Biochemist: The binder covers a mostly helical surface, rich in arginine and lysine, on the copper-sensing transcriptional repressor CsoR from Ruegeria profundi.

The target sequence is: MTLDTRNSHPQISARLKRANGHLAKVIQMLDDQAPPADIAQQLFAVEKAIAIAKRVLIYDHIEHCLSPDGQSDSPDIESLKTITKYL

The starting binder is a nanobody, numbered straight along its chain: QVQLVETGGGLVQPGGSLKLSCAASGSISSFAEMGWYRQAPGKQRELVATMPSAGYTQSEDSVKGRFTISRDNAKNTVYLQMNSLKPEDTAVYYCNAMSDGRPPRDYWGQGTQVTVSS

How does it sit there?

Structural biologist: CDR3 lies against target residues including K48, I52, R55 and Y59, CDR2 reaches K25 and Q42, and CDR1 meets R15 and R18. Every structure here is a model of the complex, and every outcome is a prediction drawn from such models.

Biochemist: The first round is D100W, in CDR3. What happens?

Structural biologist: It underperforms the starting design in silico. The aspartate forms salt bridges with target K48 and R55. Tryptophan probably suffers from removing that charge pairing while adding bulk, but the variant has no reliable pose to inspect.

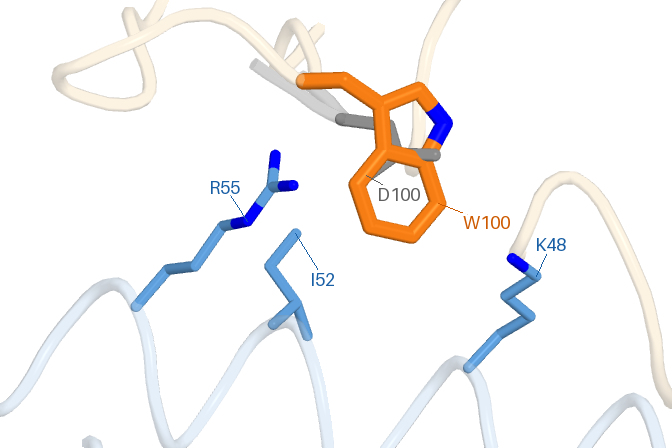
D100W near target K48, I52 and R55, with the old side chain gray, the new one orange and target residues blue. Here and below, any dashes link polar atoms that lie close in one sampled model; some don't hold up in repeat predictions, and the text doesn't count them.

Biochemist: And next door, G101F?

Structural biologist: That also underperforms in silico. The glycine's backbone hydrogen-bonds to target R55. Phenylalanine cannot be placed with confidence, so it is only a guess that its large ring disturbs the loop.

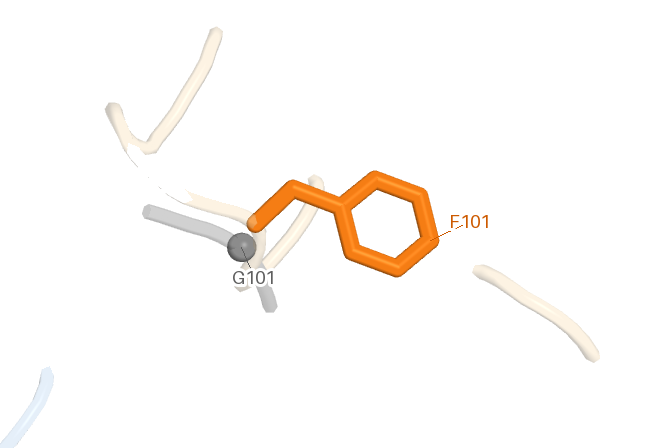
G101F, with no target residue near enough to draw.

Biochemist: What about P103K, further along CDR3?

Structural biologist: The lysine variant underperforms in silico. Proline rests against target Y59 and restricts the loop's backbone. Lysine is flexible and brings positive charge to an already basic surface; either could matter, though the model settles on no clear arrangement.

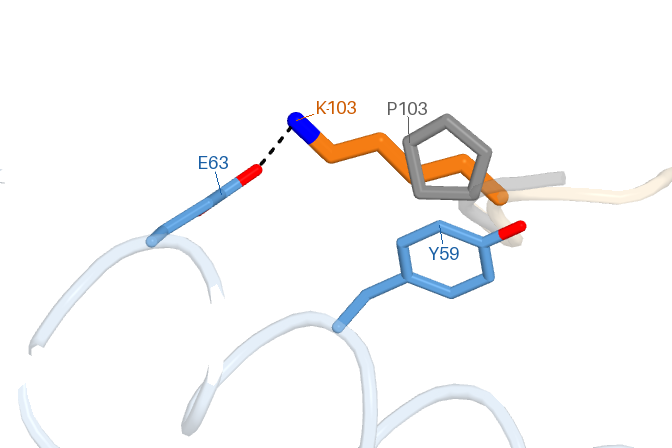
P103K beside target Y59 and E63.

Biochemist: Suppose that position takes a hydrophobic residue, P103I?

Structural biologist: In silico it underperforms too, again without a dependable pose. Isoleucine could in principle lie against target Y59, so charge alone seems not to explain the lysine result. Proline's shape or stiffness may be what counts.

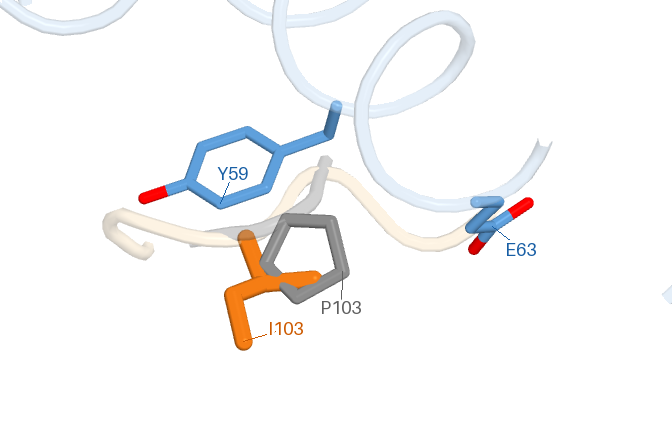
P103I beside target Y59 and E63.

Biochemist: How does P104E fare?

Structural biologist: It underperforms the running best in silico. This proline nestles among target I52, R55, V56 and Y59, a largely nonpolar patch. The variant's placement is uncertain, but burying a carboxylate there would probably be costly, even near an arginine.

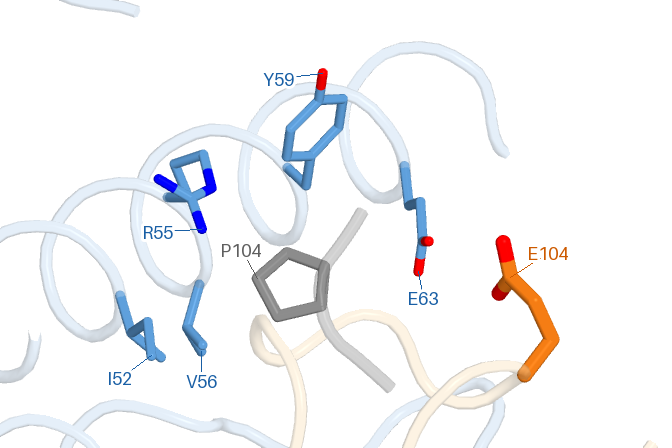
P104E laid onto the earlier design's pose, among target I52, R55, V56, Y59 and E63.

Biochemist: And the shorter acid, P104D?

Structural biologist: Aspartate likewise underperforms in silico and yields no trustworthy pose. Shortening the side chain does not help, which suggests the patch around target I52 and V56 prefers proline's compact hydrocarbon ring to a charge.

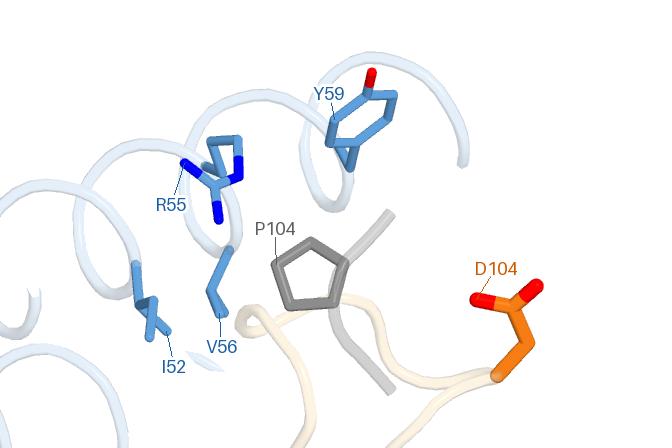
P104D laid onto the earlier design's pose, among target I52, R55, V56 and Y59.

Biochemist: What does S99D do, also in CDR3?

Structural biologist: It ties with the running best in silico and is not kept. Serine has no consistent contact, and aspartate only grazes target I52. The neighboring binder D100 gains packing against target K48 and a backbone hydrogen bond to R55, without a net benefit.

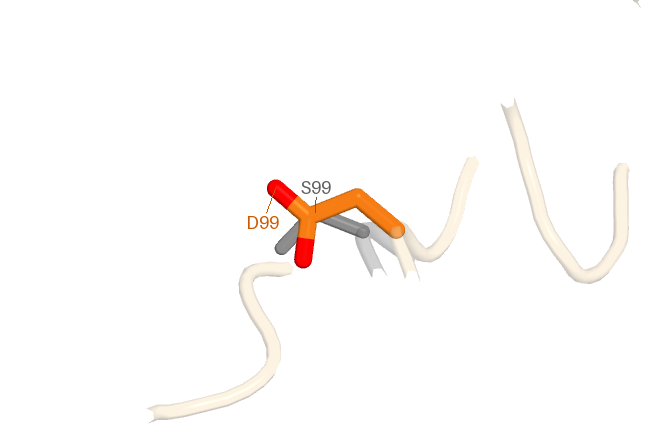
S99D, with no target residue close enough to show.

Biochemist: This round combines Y56N in CDR2 with P104W. The result?

Structural biologist: The pair underperforms in silico. Binder Y56 lies against target K25 and Q42, with a backbone hydrogen bond to Q42. Asparagine offers less surface, and tryptophan may overfill the proline's niche. With two substitutions and no firm pose, neither can be singled out.

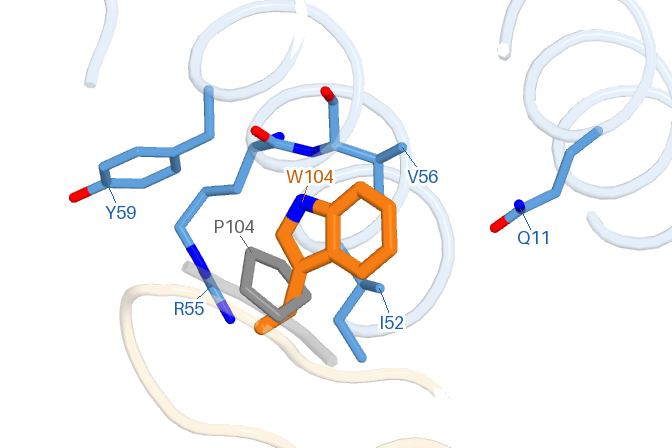
P104W laid onto the earlier design's pose, near target Q11, I52, R55, V56 and Y59.

Biochemist: And M34V in CDR1, together with D106E in CDR3?

Structural biologist: They perform about the same as the running best in silico, so neither is kept. Neither residue at binder position 34 steadily contacts the target. Glutamate retains aspartate's salt bridge with target R15 but loses its hydrogen bond to Q11, while binder D100 gains packing on K48. The longer acid appears tolerated.

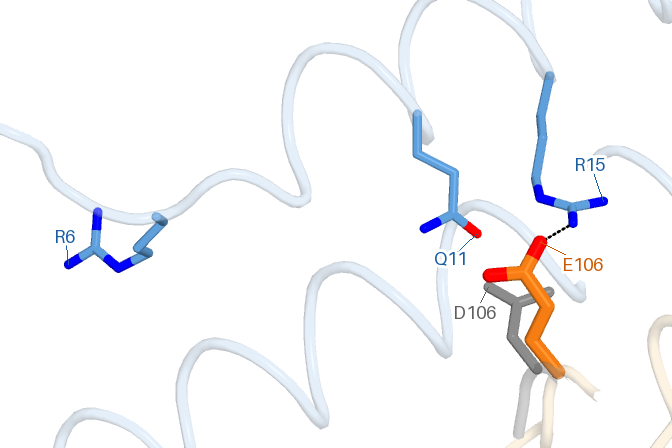
D106E near target R6, Q11 and R15.

Biochemist: What comes of Y56P with P103V?

Structural biologist: This combination underperforms in silico, and its pose is unresolved. It removes the tyrosine ring from target K25 and Q42 and the proline ring from Y59. A new proline also constrains CDR2 and lacks a backbone NH. Either substitution could be responsible.

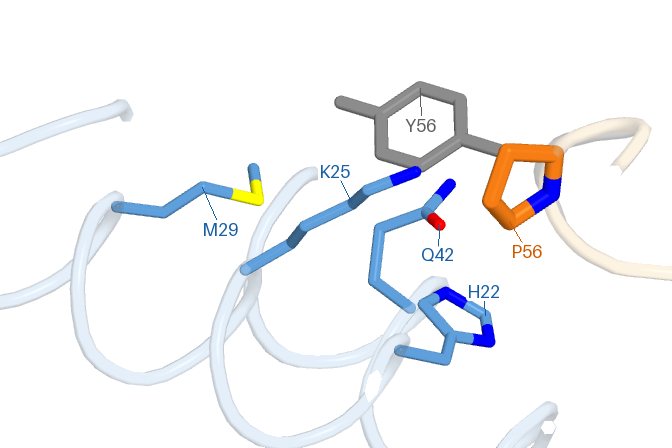
Y56P near target H22, K25, M29 and Q42.

Biochemist: Next is G55Y in CDR2, with D100N.

Structural biologist: In silico that is level with the running best, which stays. Glycine skims target H22, Q42 and A45, whereas tyrosine leans on Q41, and binder Y56 trades its Q42 contacts for H22. Asparagine replaces the salt bridges to K48 and R55 with a hydrogen bond to R55. A small polar residue may therefore suffice at position 100, unless the new tyrosine masks a loss.

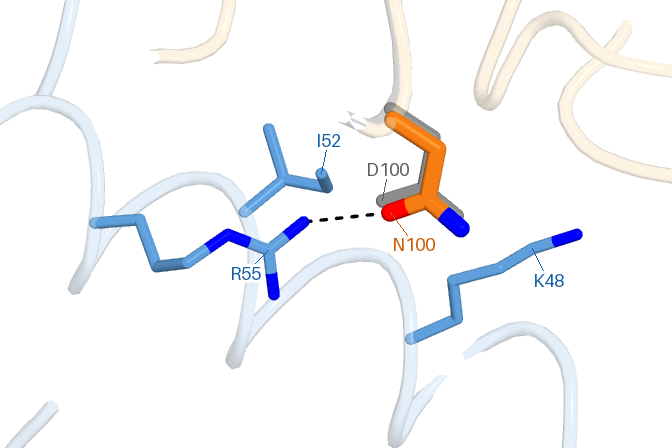
D100N near target K48, I52 and R55.

Biochemist: Now an aromatic substitution, P103F?

Structural biologist: Phenylalanine underperforms in silico. It might be expected to stack on target Y59, where the proline sits, but no convincing pose emerges. That again points to proline's shape rather than simple hydrophobicity.

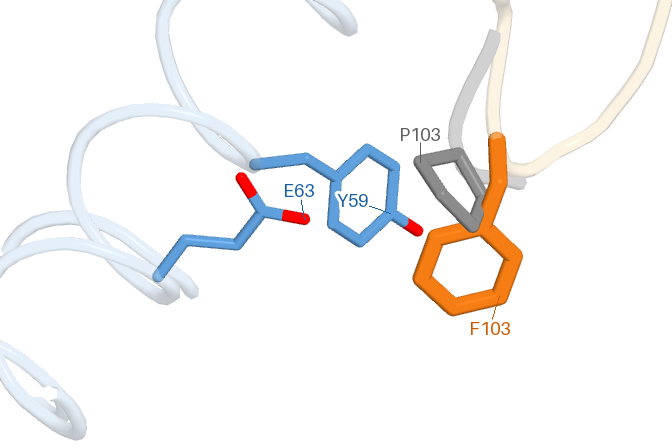
P103F beside target Y59 and E63.

Biochemist: How about D100Y?

Structural biologist: It underperforms in silico, with no secure placement. Like tryptophan, tyrosine gives up the charge pairing with target K48 and R55. Since the asparagine-containing variant holds level, bulk may matter as well as charge.

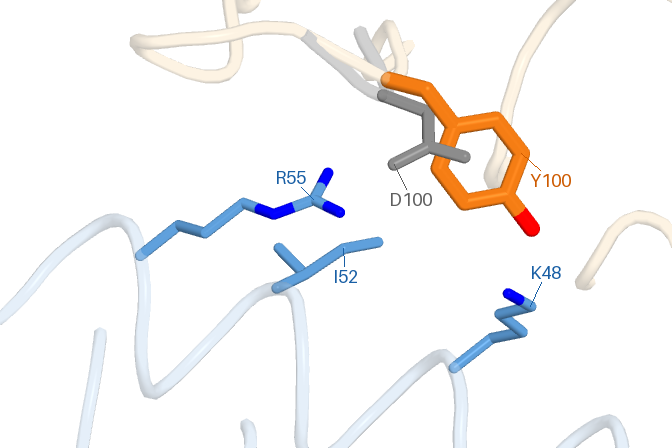
D100Y near target K48, I52 and R55.

Biochemist: And Y56V on its own?

Structural biologist: Alone, it underperforms in silico. The new contacts cannot be read reliably, but short, branched valine probably cannot cover target K25 and Q42 as the ring does. This isolates binder Y56 as a sensitive position.

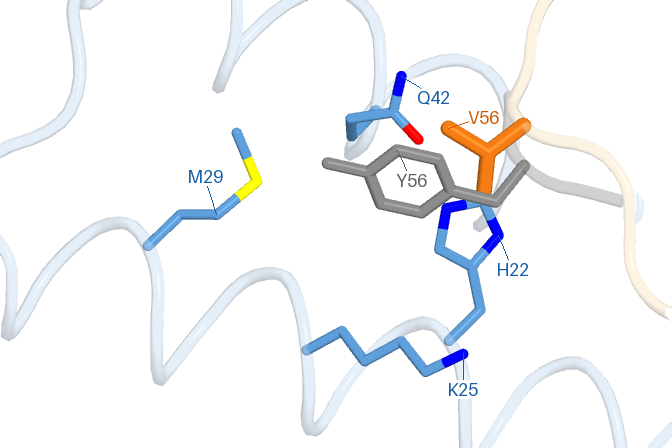
Y56V near target H22, K25, M29 and Q42.

Biochemist: What about A54S, in the same loop?

Structural biologist: Serine outperforms alanine in silico, and this becomes the running best. Alanine just brushes target A45, while serine makes a backbone hydrogen bond to Q42. Binder Y56 gives up its Q42 contacts and settles against H22. That shift also occurs in the G55Y and D100N variant without a gain, so the small polar residue's own bond to Q42 is the likelier explanation.

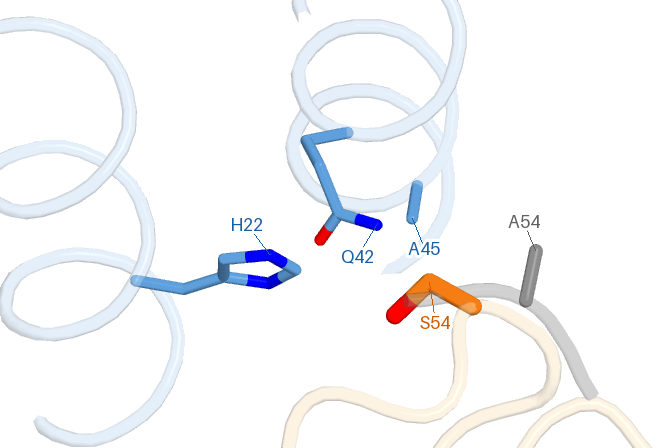
A54S near target H22, Q42 and A45.

Biochemist: On that background, S99D with D106Q?

Structural biologist: Together they outperform the running best in silico, and both are carried forward. Binder position 99 only grazes target I52, before and after. Glutamine at 106 exchanges a salt bridge with R15 for hydrogen bonds to Q11 and R15, and binder D100 gains a backbone hydrogen bond to R55. An amide can suit both polar partners, but D106Q is not tested alone, and S99D's earlier tie is on another background, so the credit belongs to the pair.

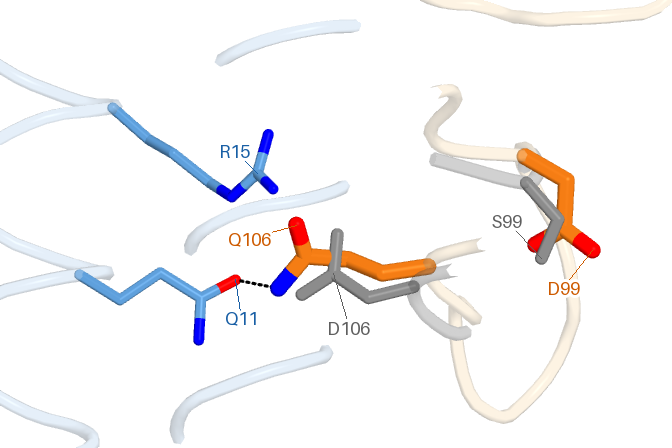
D106Q and S99D, with target Q11 and R15.

Biochemist: Back in CDR2, what does P52V give?

Structural biologist: A new running best, since it outperforms the previous one in silico. Proline lightly touches target H22; valine lightly touches H22 and A45, and binder S54 now packs against Q41. Such faint contacts explain little, though releasing the proline's constraint may let CDR2 seat itself better.

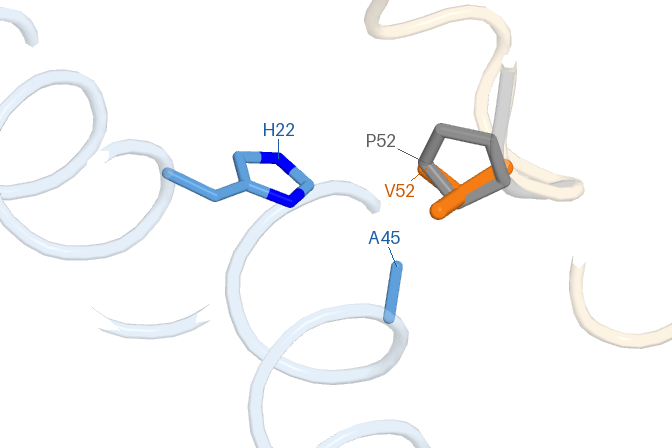
P52V near target H22 and A45.

Biochemist: And P103F, applied to this design?

Structural biologist: Here too it underperforms in silico, but now there is a readable pose. Phenylalanine rests on target Y59 as proline does, yet binder R102 loses its packing against R55 and Y59. Even though this ends a close approach of like charges between R102 and R55, the design fares worse. I infer that proline helps hold its neighbor in place.

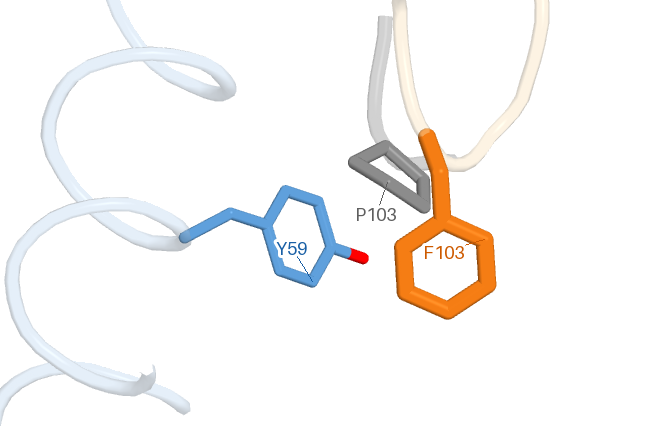
P103F beside target Y59.

Biochemist: What happens with G101E?

Structural biologist: It matches the running best in silico and is not adopted. The backbone hydrogen bond to target R55 persists, and the carboxylate finds no partner. Glycine is thus not essential here. The earlier phenylalanine result may reflect that particular side chain or the different background.

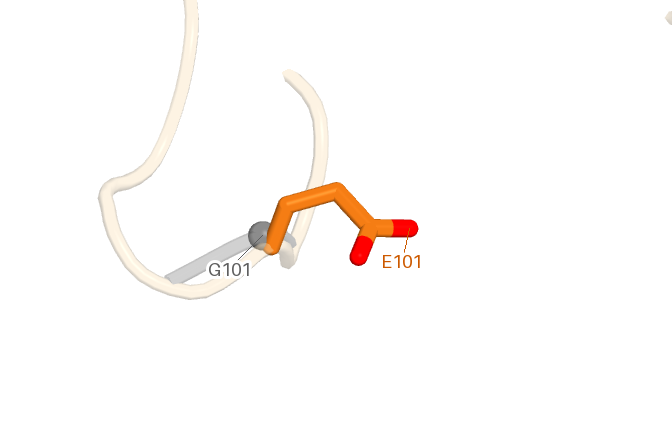
G101E, with no target residue within drawing range.

Biochemist: Which design is best overall?

Structural biologist: The one carrying P52V, A54S, S99D and D106Q. It outperforms the start by a wide margin in silico, and its interface is predicted with confidence.

Its sequence is: QVQLVETGGGLVQPGGSLKLSCAASGSISSFAEMGWYRQAPGKQRELVATMVSSGYTQSEDSVKGRFTISRDNAKNTVYLQMNSLKPEDTAVYYCNAMDDGRPPRQYWGQGTQVTVSS

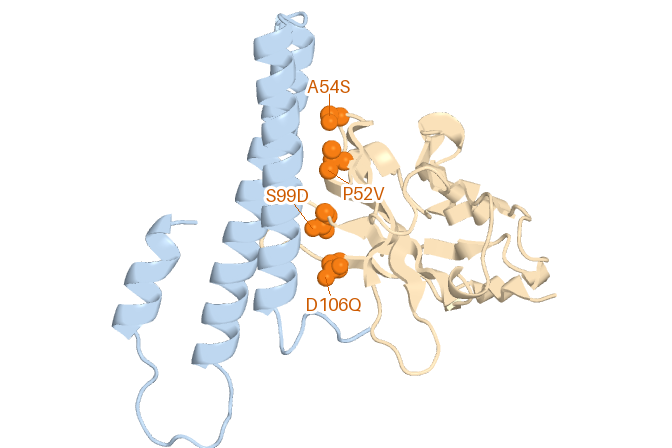
The whole final complex, with the target pale blue, the binder pale orange and side chains that differ from the start as orange spheres.

Biochemist: So what does this target want from a binder?

Structural biologist: In CDR3, the predictions favor prolines at 103 and 104, the first against target Y59 and the second among I52, R55, V56 and Y59, with binder R102 packed alongside. They favor a small polar side chain at 100, where aspartate pairs with target R55 and packs against K48 and I52. Glutamine at 106, hydrogen-bonded to target Q11 in the final model, is favored in company with binder D99.

In CDR2, they favor valine at 52, serine at 54 to hydrogen-bond with target Q42, and tyrosine at 56 to cover H22 and K25. Other modeled contacts go untested: binder E33 pairs with target R15 and R18, binder L47, T50 and Q58 meet R18, binder M98 lies on R15 and I52, and framework R45 and W108 rest on target M1 and L3.

The predictions argue against large aromatics at binder position 100, phenylalanine at 101, acids at 104, replacing P103, and shrinking Y56. Even on this basic surface, extra negative charge brings no automatic predicted gain.